Nanobody variants against 2-iminobutanoate/2-iminopropanoate deaminase

A glutamate stands out from a helix of the target, 2-iminobutanoate/2-iminopropanoate deaminase, and meets both a tyrosine and an arginine from CDR3 of the starting nanobody. All structures and binding effects here are computed, not measured.

Target sequence: MNKHNKKTPVKTALFASKAPLEWAIVNNGTLYTAQIPIDDTGVVVAGGIEAQTRQTFNNLVHTLECAGESLDSVLQVLIYVTDREYLKTVNEVYAEYFSAPYPNRAAMVVAGLAREEILVEFVVYASATNAMIDSAAP

Starting nanobody: EVQLVESGGGLVQAGGSLRLSCAASGFDSPFVVYGWYRQAPGKQRVVVASIFGDDSAYYPDSVKGRFTISRDNAKNTVYLQMNSLKPEDTAVYYCAKYDVKKSKDRHWGQGTQVTVSS

Numbering is sequential along each chain and follows no antibody scheme. Mutations are always in the binder.

Variant 1. V100F/K101H changes two CDR3 residues that rest against target Y97, with V100 also reaching target V61. Under this pair, the interface is predicted to become much weaker. No reliable pose emerges; the new rings may crowd the patch, but neither is tested alone.

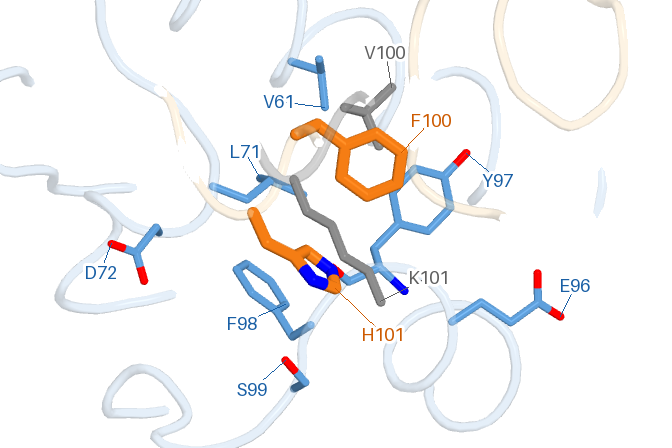
V100F/K101H near target V61, L71 and Y97, with old side chains in gray, new ones in orange and target residues in blue. Throughout, dashed lines are the polar contacts of just the one model drawn; the discussion ignores those that don't recur across predictions.

Variant 2. F52W/K101P replaces a CDR2 ring lying on target N58 and V61, along with the lysine on target Y97. Predicted binding strength seems far lower than for the running best. The binder cannot be placed with confidence, so excess bulk from tryptophan and loop strain from proline are only possibilities.

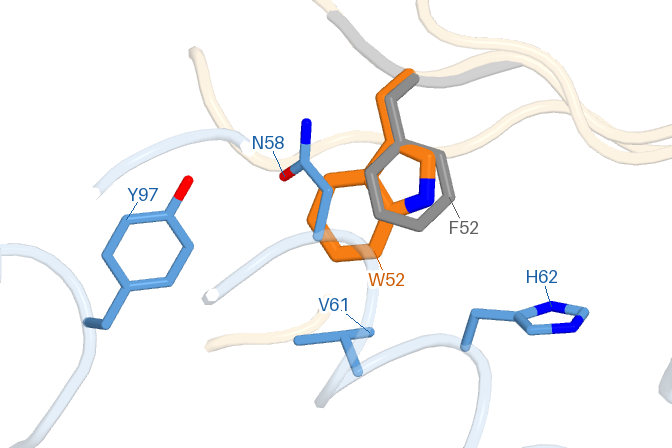
F52W laid onto the earlier pose, near target N58, V61, H62 and Y97.

Variant 3. S56R lengthens a CDR2 serine that grazes target Q55 and N58. In the model, the binder ends up binding about as well as before. R56 hydrogen-bonds to target Q55, and binder S103 to target S70, but such bonds may do little more than replace bonds to water. The mutation is not kept.

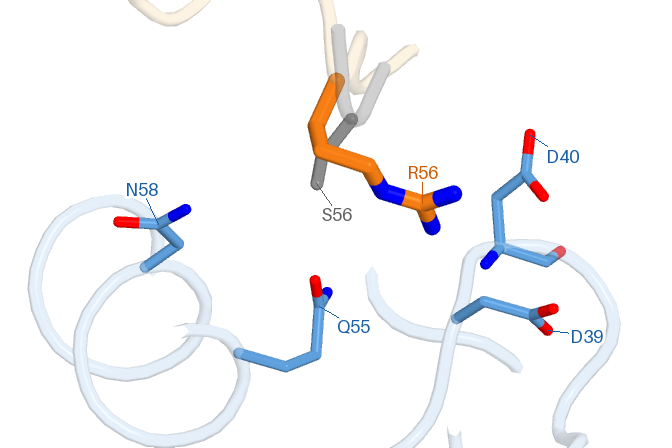
S56R near target D39, D40, Q55 and N58.

Variant 4. A57D/K101M alters a CDR2 alanine just touching target D40 and the lysine against target Y97. According to the structural model, the pair sharply decreases binding. There is no dependable pose to inspect. The aspartate may repel target D40, or the loop may need its lysine.

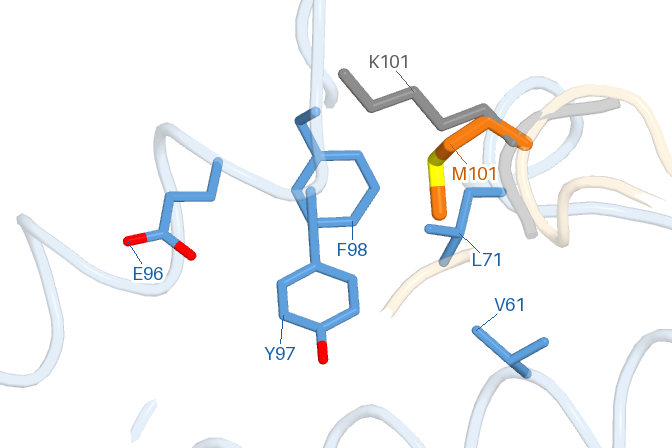
K101M laid onto the earlier pose, near target E96, Y97 and F98.

Variant 5. Y59V/V100L changes a CDR2 tyrosine that skims target A13 and D40, and the valine on target V61 and Y97. Under these mutations, the interface is expected to weaken. The pose is uncertain. Leucine may fit the patch less well than compact valine, though losing the tyrosine could also matter.

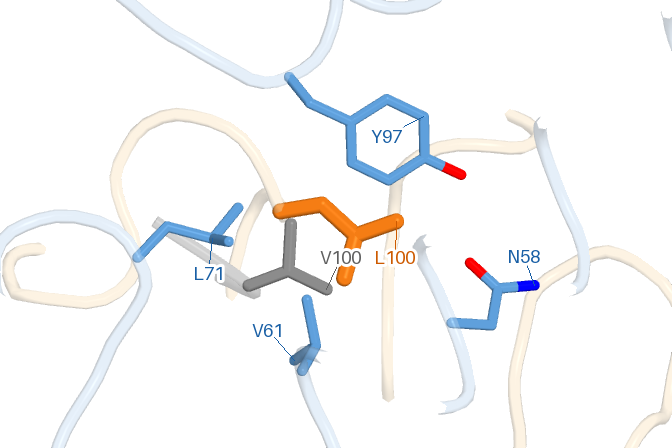
V100L near target N58, V61, L71 and Y97.

Variant 6. Y59F/Y98N replaces the same peripheral tyrosine and a CDR3 tyrosine lying against target E65. Computed binding strength seems level with the running best. F59 still brushes target A13, while N98 hydrogen-bonds to target E65, perhaps making up for the lost ring contact. Neither mutation is retained.

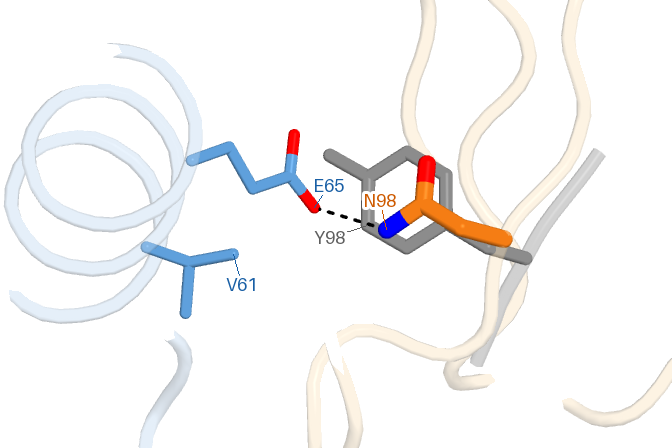
Y98N near target V61 and E65.

Variant 7. Y58N/R106Y changes a CDR2 tyrosine nestled among target L14, N58, N59 and H62, hydrogen-bonded to both asparagines, and a CDR3 arginine salt-bridged to target E65. The binder is predicted to end up binding worse. Its placement is unresolved, and loss of either the ring or the charge pair could be responsible.

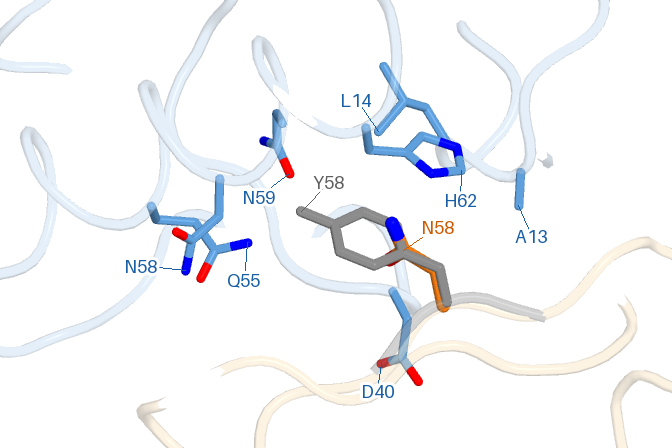
Y58N laid onto the earlier pose, near target L14, N58, N59 and H62.

Variant 8. S103R/R106Y replaces a CDR3 serine hydrogen-bonded to the backbone of target E69, plus the arginine paired with target E65. According to the model, this decreases binding. No trustworthy pose results. Tyrosine cannot form the salt bridge, a plausible cost, but the bulkier R103 may contribute too.

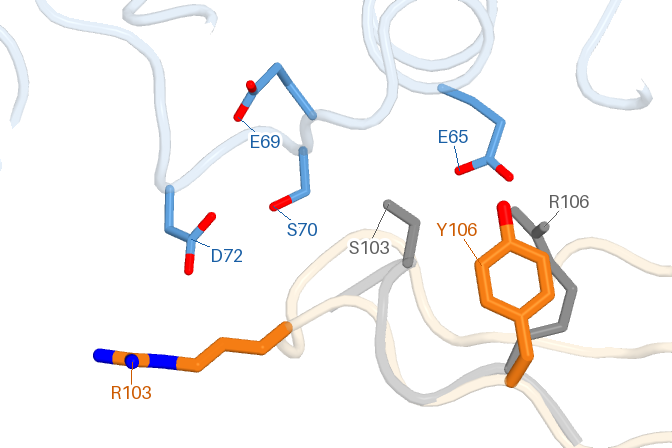
S103R/R106Y laid onto the earlier pose, near target E65, E69, S70 and D72.

Variant 9. F52T/A57N swaps the ring on target N58 and V61 and the alanine beside target D40. Under this pair, the modelled interface becomes neither stronger nor weaker. T52 keeps the contact with target N58, which may be enough, and N57 only grazes target D40. The starting design remains the running best.

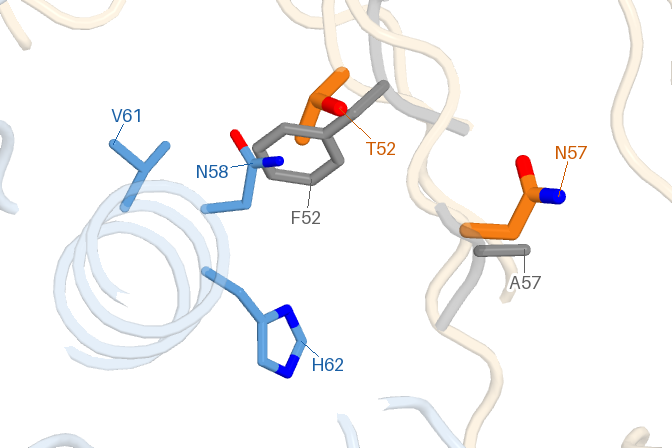
F52T/A57N with target N58, V61 and H62.

Variant 10. K104R exchanges a CDR3 lysine in faint contact with target G68 and E69. Predicted binding strength seems higher than for the running best. R104 forms salt bridges with target E69 and D72 and a hydrogen bond with target S73. Its broad guanidinium group probably spans this acidic patch better than a single amine. K104R is carried forward.

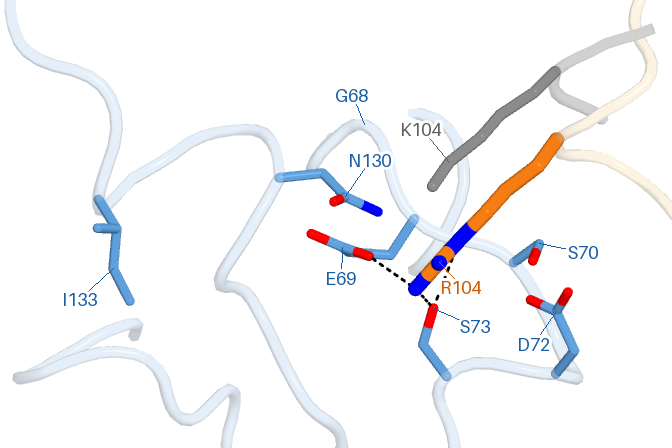
K104R near target G68, E69, D72 and S73.

Variant 11. P30R/F31L changes CDR1, where the proline has no lasting target contact and the phenylalanine now leans on target E96. The binder ends up binding better in the prediction. L31 lies against both target E96 and Y97, which may be a better fit. R30 sits near the like-charged target R54, which does not explain a gain. Both mutations join the running best, their separate effects unknown.

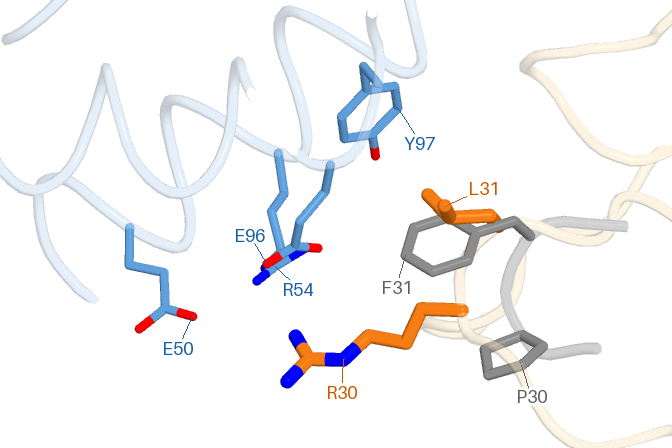
P30R/F31L near target E50, R54, E96 and Y97.

Variant 12. R106N replaces the arginine salt-bridged to target E65. According to the structural model, it decreases binding. N106 makes no stable contact, and the binder shifts on the target. The short, neutral amide probably lacks the reach and charge to hold the glutamate, consistent with both variants containing R106Y.

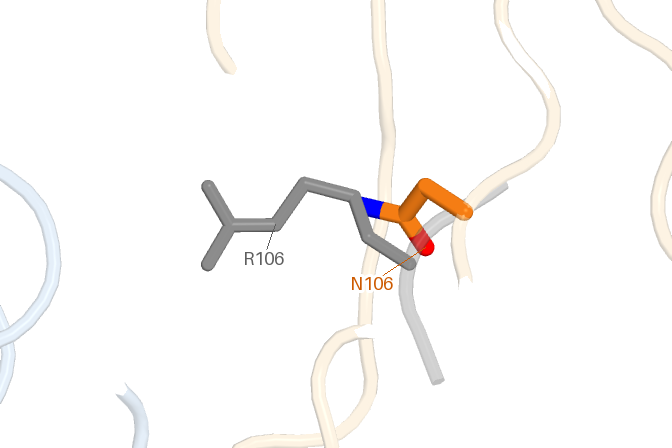
R106N with the old binder laid onto the new pose and no target residue close enough to draw.

Variant 13. Y58N/S103H changes the tyrosine set against target L14, N59 and H62 and hydrogen-bonded to target Q55, N58 and N59, plus a serine now just brushing target E69 and S70. Under these mutations, the interface is predicted to become much weaker. The model settles on no clear pose. Both Y58N variants lose ground, suggesting that the ring matters, although each carries a second mutation.

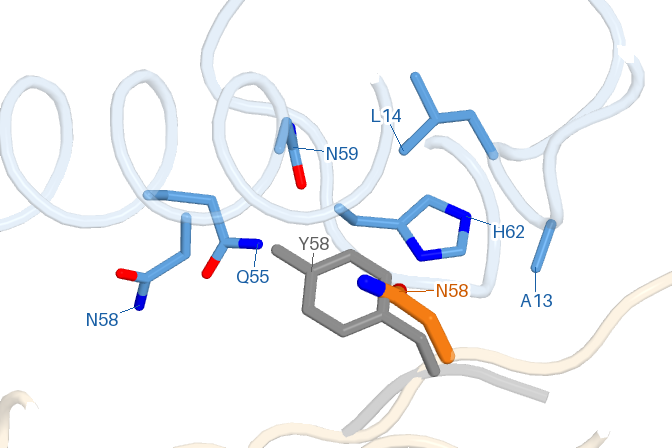
Y58N near target L14, Q55, N58, N59 and H62.

Variant 14. F52G removes the side chain covering target N58 and V61. Computed binding strength seems far lower than for the running best. G52 has no persistent contact, and binder L31 comes off target E96, though binder S56 gains a hydrogen bond to target Q55. Since threonine is tolerated in variant 9, the position probably needs some packing or backbone restraint, not necessarily a ring.

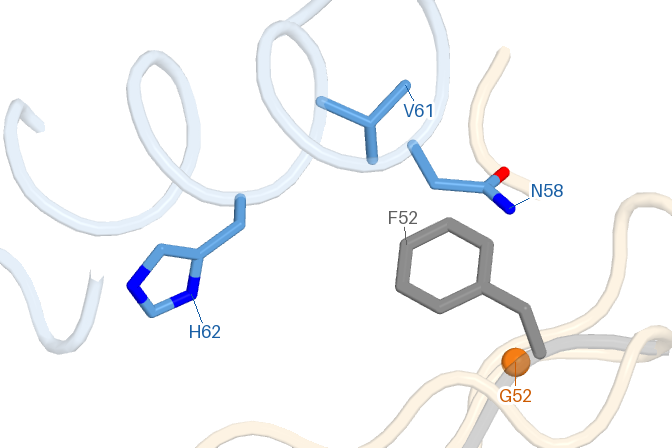
F52G near target N58, V61 and H62.

Variant 15. R104I replaces an arginine that, in the model of the current running best, only skims target S70 and S73. The binder is expected to end up binding worse. I104 grazes target S70, and binder V100 loses its contact with target L71. A positive charge may help beside this acidic stretch even without steady salt bridges, or branched isoleucine may disturb the loop.

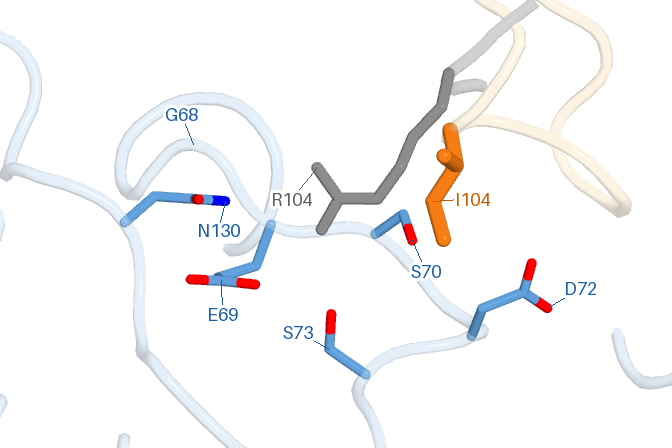
R104I near target E69, S70, D72 and S73.

Variant 16. A57T/R106K changes the alanine lightly touching target D40 and the arginine paired with target E65. According to the structural model, the pair greatly increases binding. T57 hydrogen-bonds to target D40, while K106 keeps the salt bridge and also lies against target E65. Binder K101 gains a hydrogen bond to target S99, and binder S103 contacts target E65 and bonds to the backbone of target E69. A new CDR2 anchor and a closer-seated CDR3 may both contribute. Both mutations are carried forward.

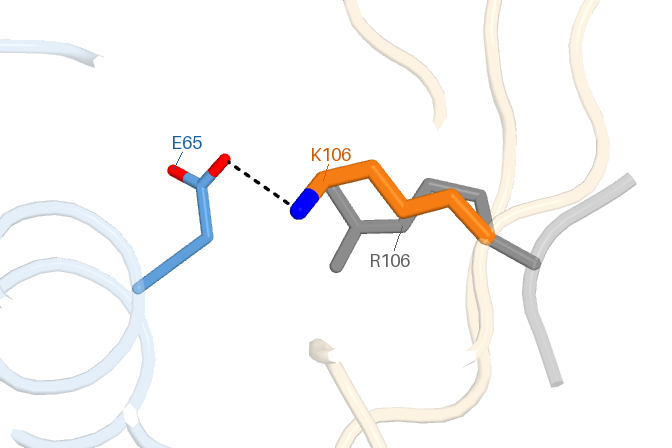
R106K beside target E65.

Variant 17. Y58F removes the hydroxyl from the tyrosine that rests on target L14, N59 and H62 and hydrogen-bonds to target Q55, N58 and N59. Under Y58F, the predicted interface becomes neither stronger nor weaker. F58 loses those bonds but packs against target L14, N58, N59 and H62. Binder D54 and K101 gain contacts with target R54 and F98, respectively. The ring may supply most of this position's value, or the added packing may offset the lost bonds. The tyrosine stays.

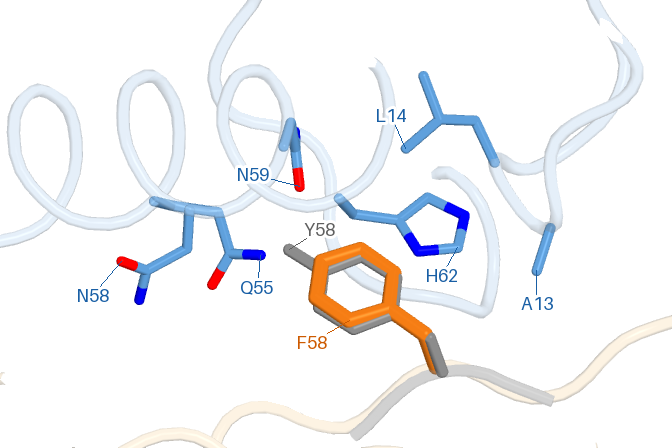
Y58F near target L14, Q55, N58, N59 and H62.

The best design overall is variant 16, which carries P30R/F31L/A57T/K104R/R106K and is predicted to bind far better than the start, with a confidently modelled interface.

Final sequence: EVQLVESGGGLVQAGGSLRLSCAASGFDSRLVVYGWYRQAPGKQRVVVASIFGDDSTYYPDSVKGRFTISRDNAKNTVYLQMNSLKPEDTAVYYCAKYDVKKSRDKHWGQGTQVTVSS

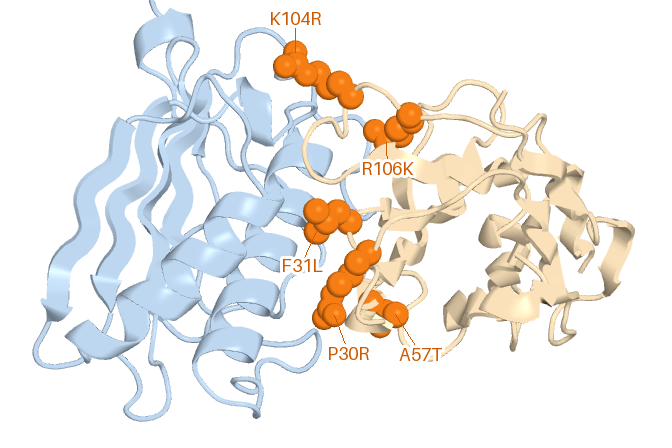
The final complex, with the target in pale blue, the binder in pale orange and side chains that differ from the start as orange spheres.

The predictions favor a binder that combines packing on the target's helices with positive charge beside its acidic residues. For packing, they favor an aromatic ring at binder position 58 against target L14, N59 and H62, a side chain at 52 that reaches target N58, and valine at 100 on target V61, L71 and Y97. For charge, they favor arginine at 104 near target E69 and D72, and a basic residue at 106 for target E65. Lysine there is favored together with T57, which bonds to target D40, just as L31 on target E96 and Y97 is favored together with R30.

The predictions argue against glycine at binder position 52, isoleucine at 104 and neutral residues at 106. Asparagine at 58, larger residues at 100 and replacement of K101 also look unfavorable, though that evidence comes only from paired mutations.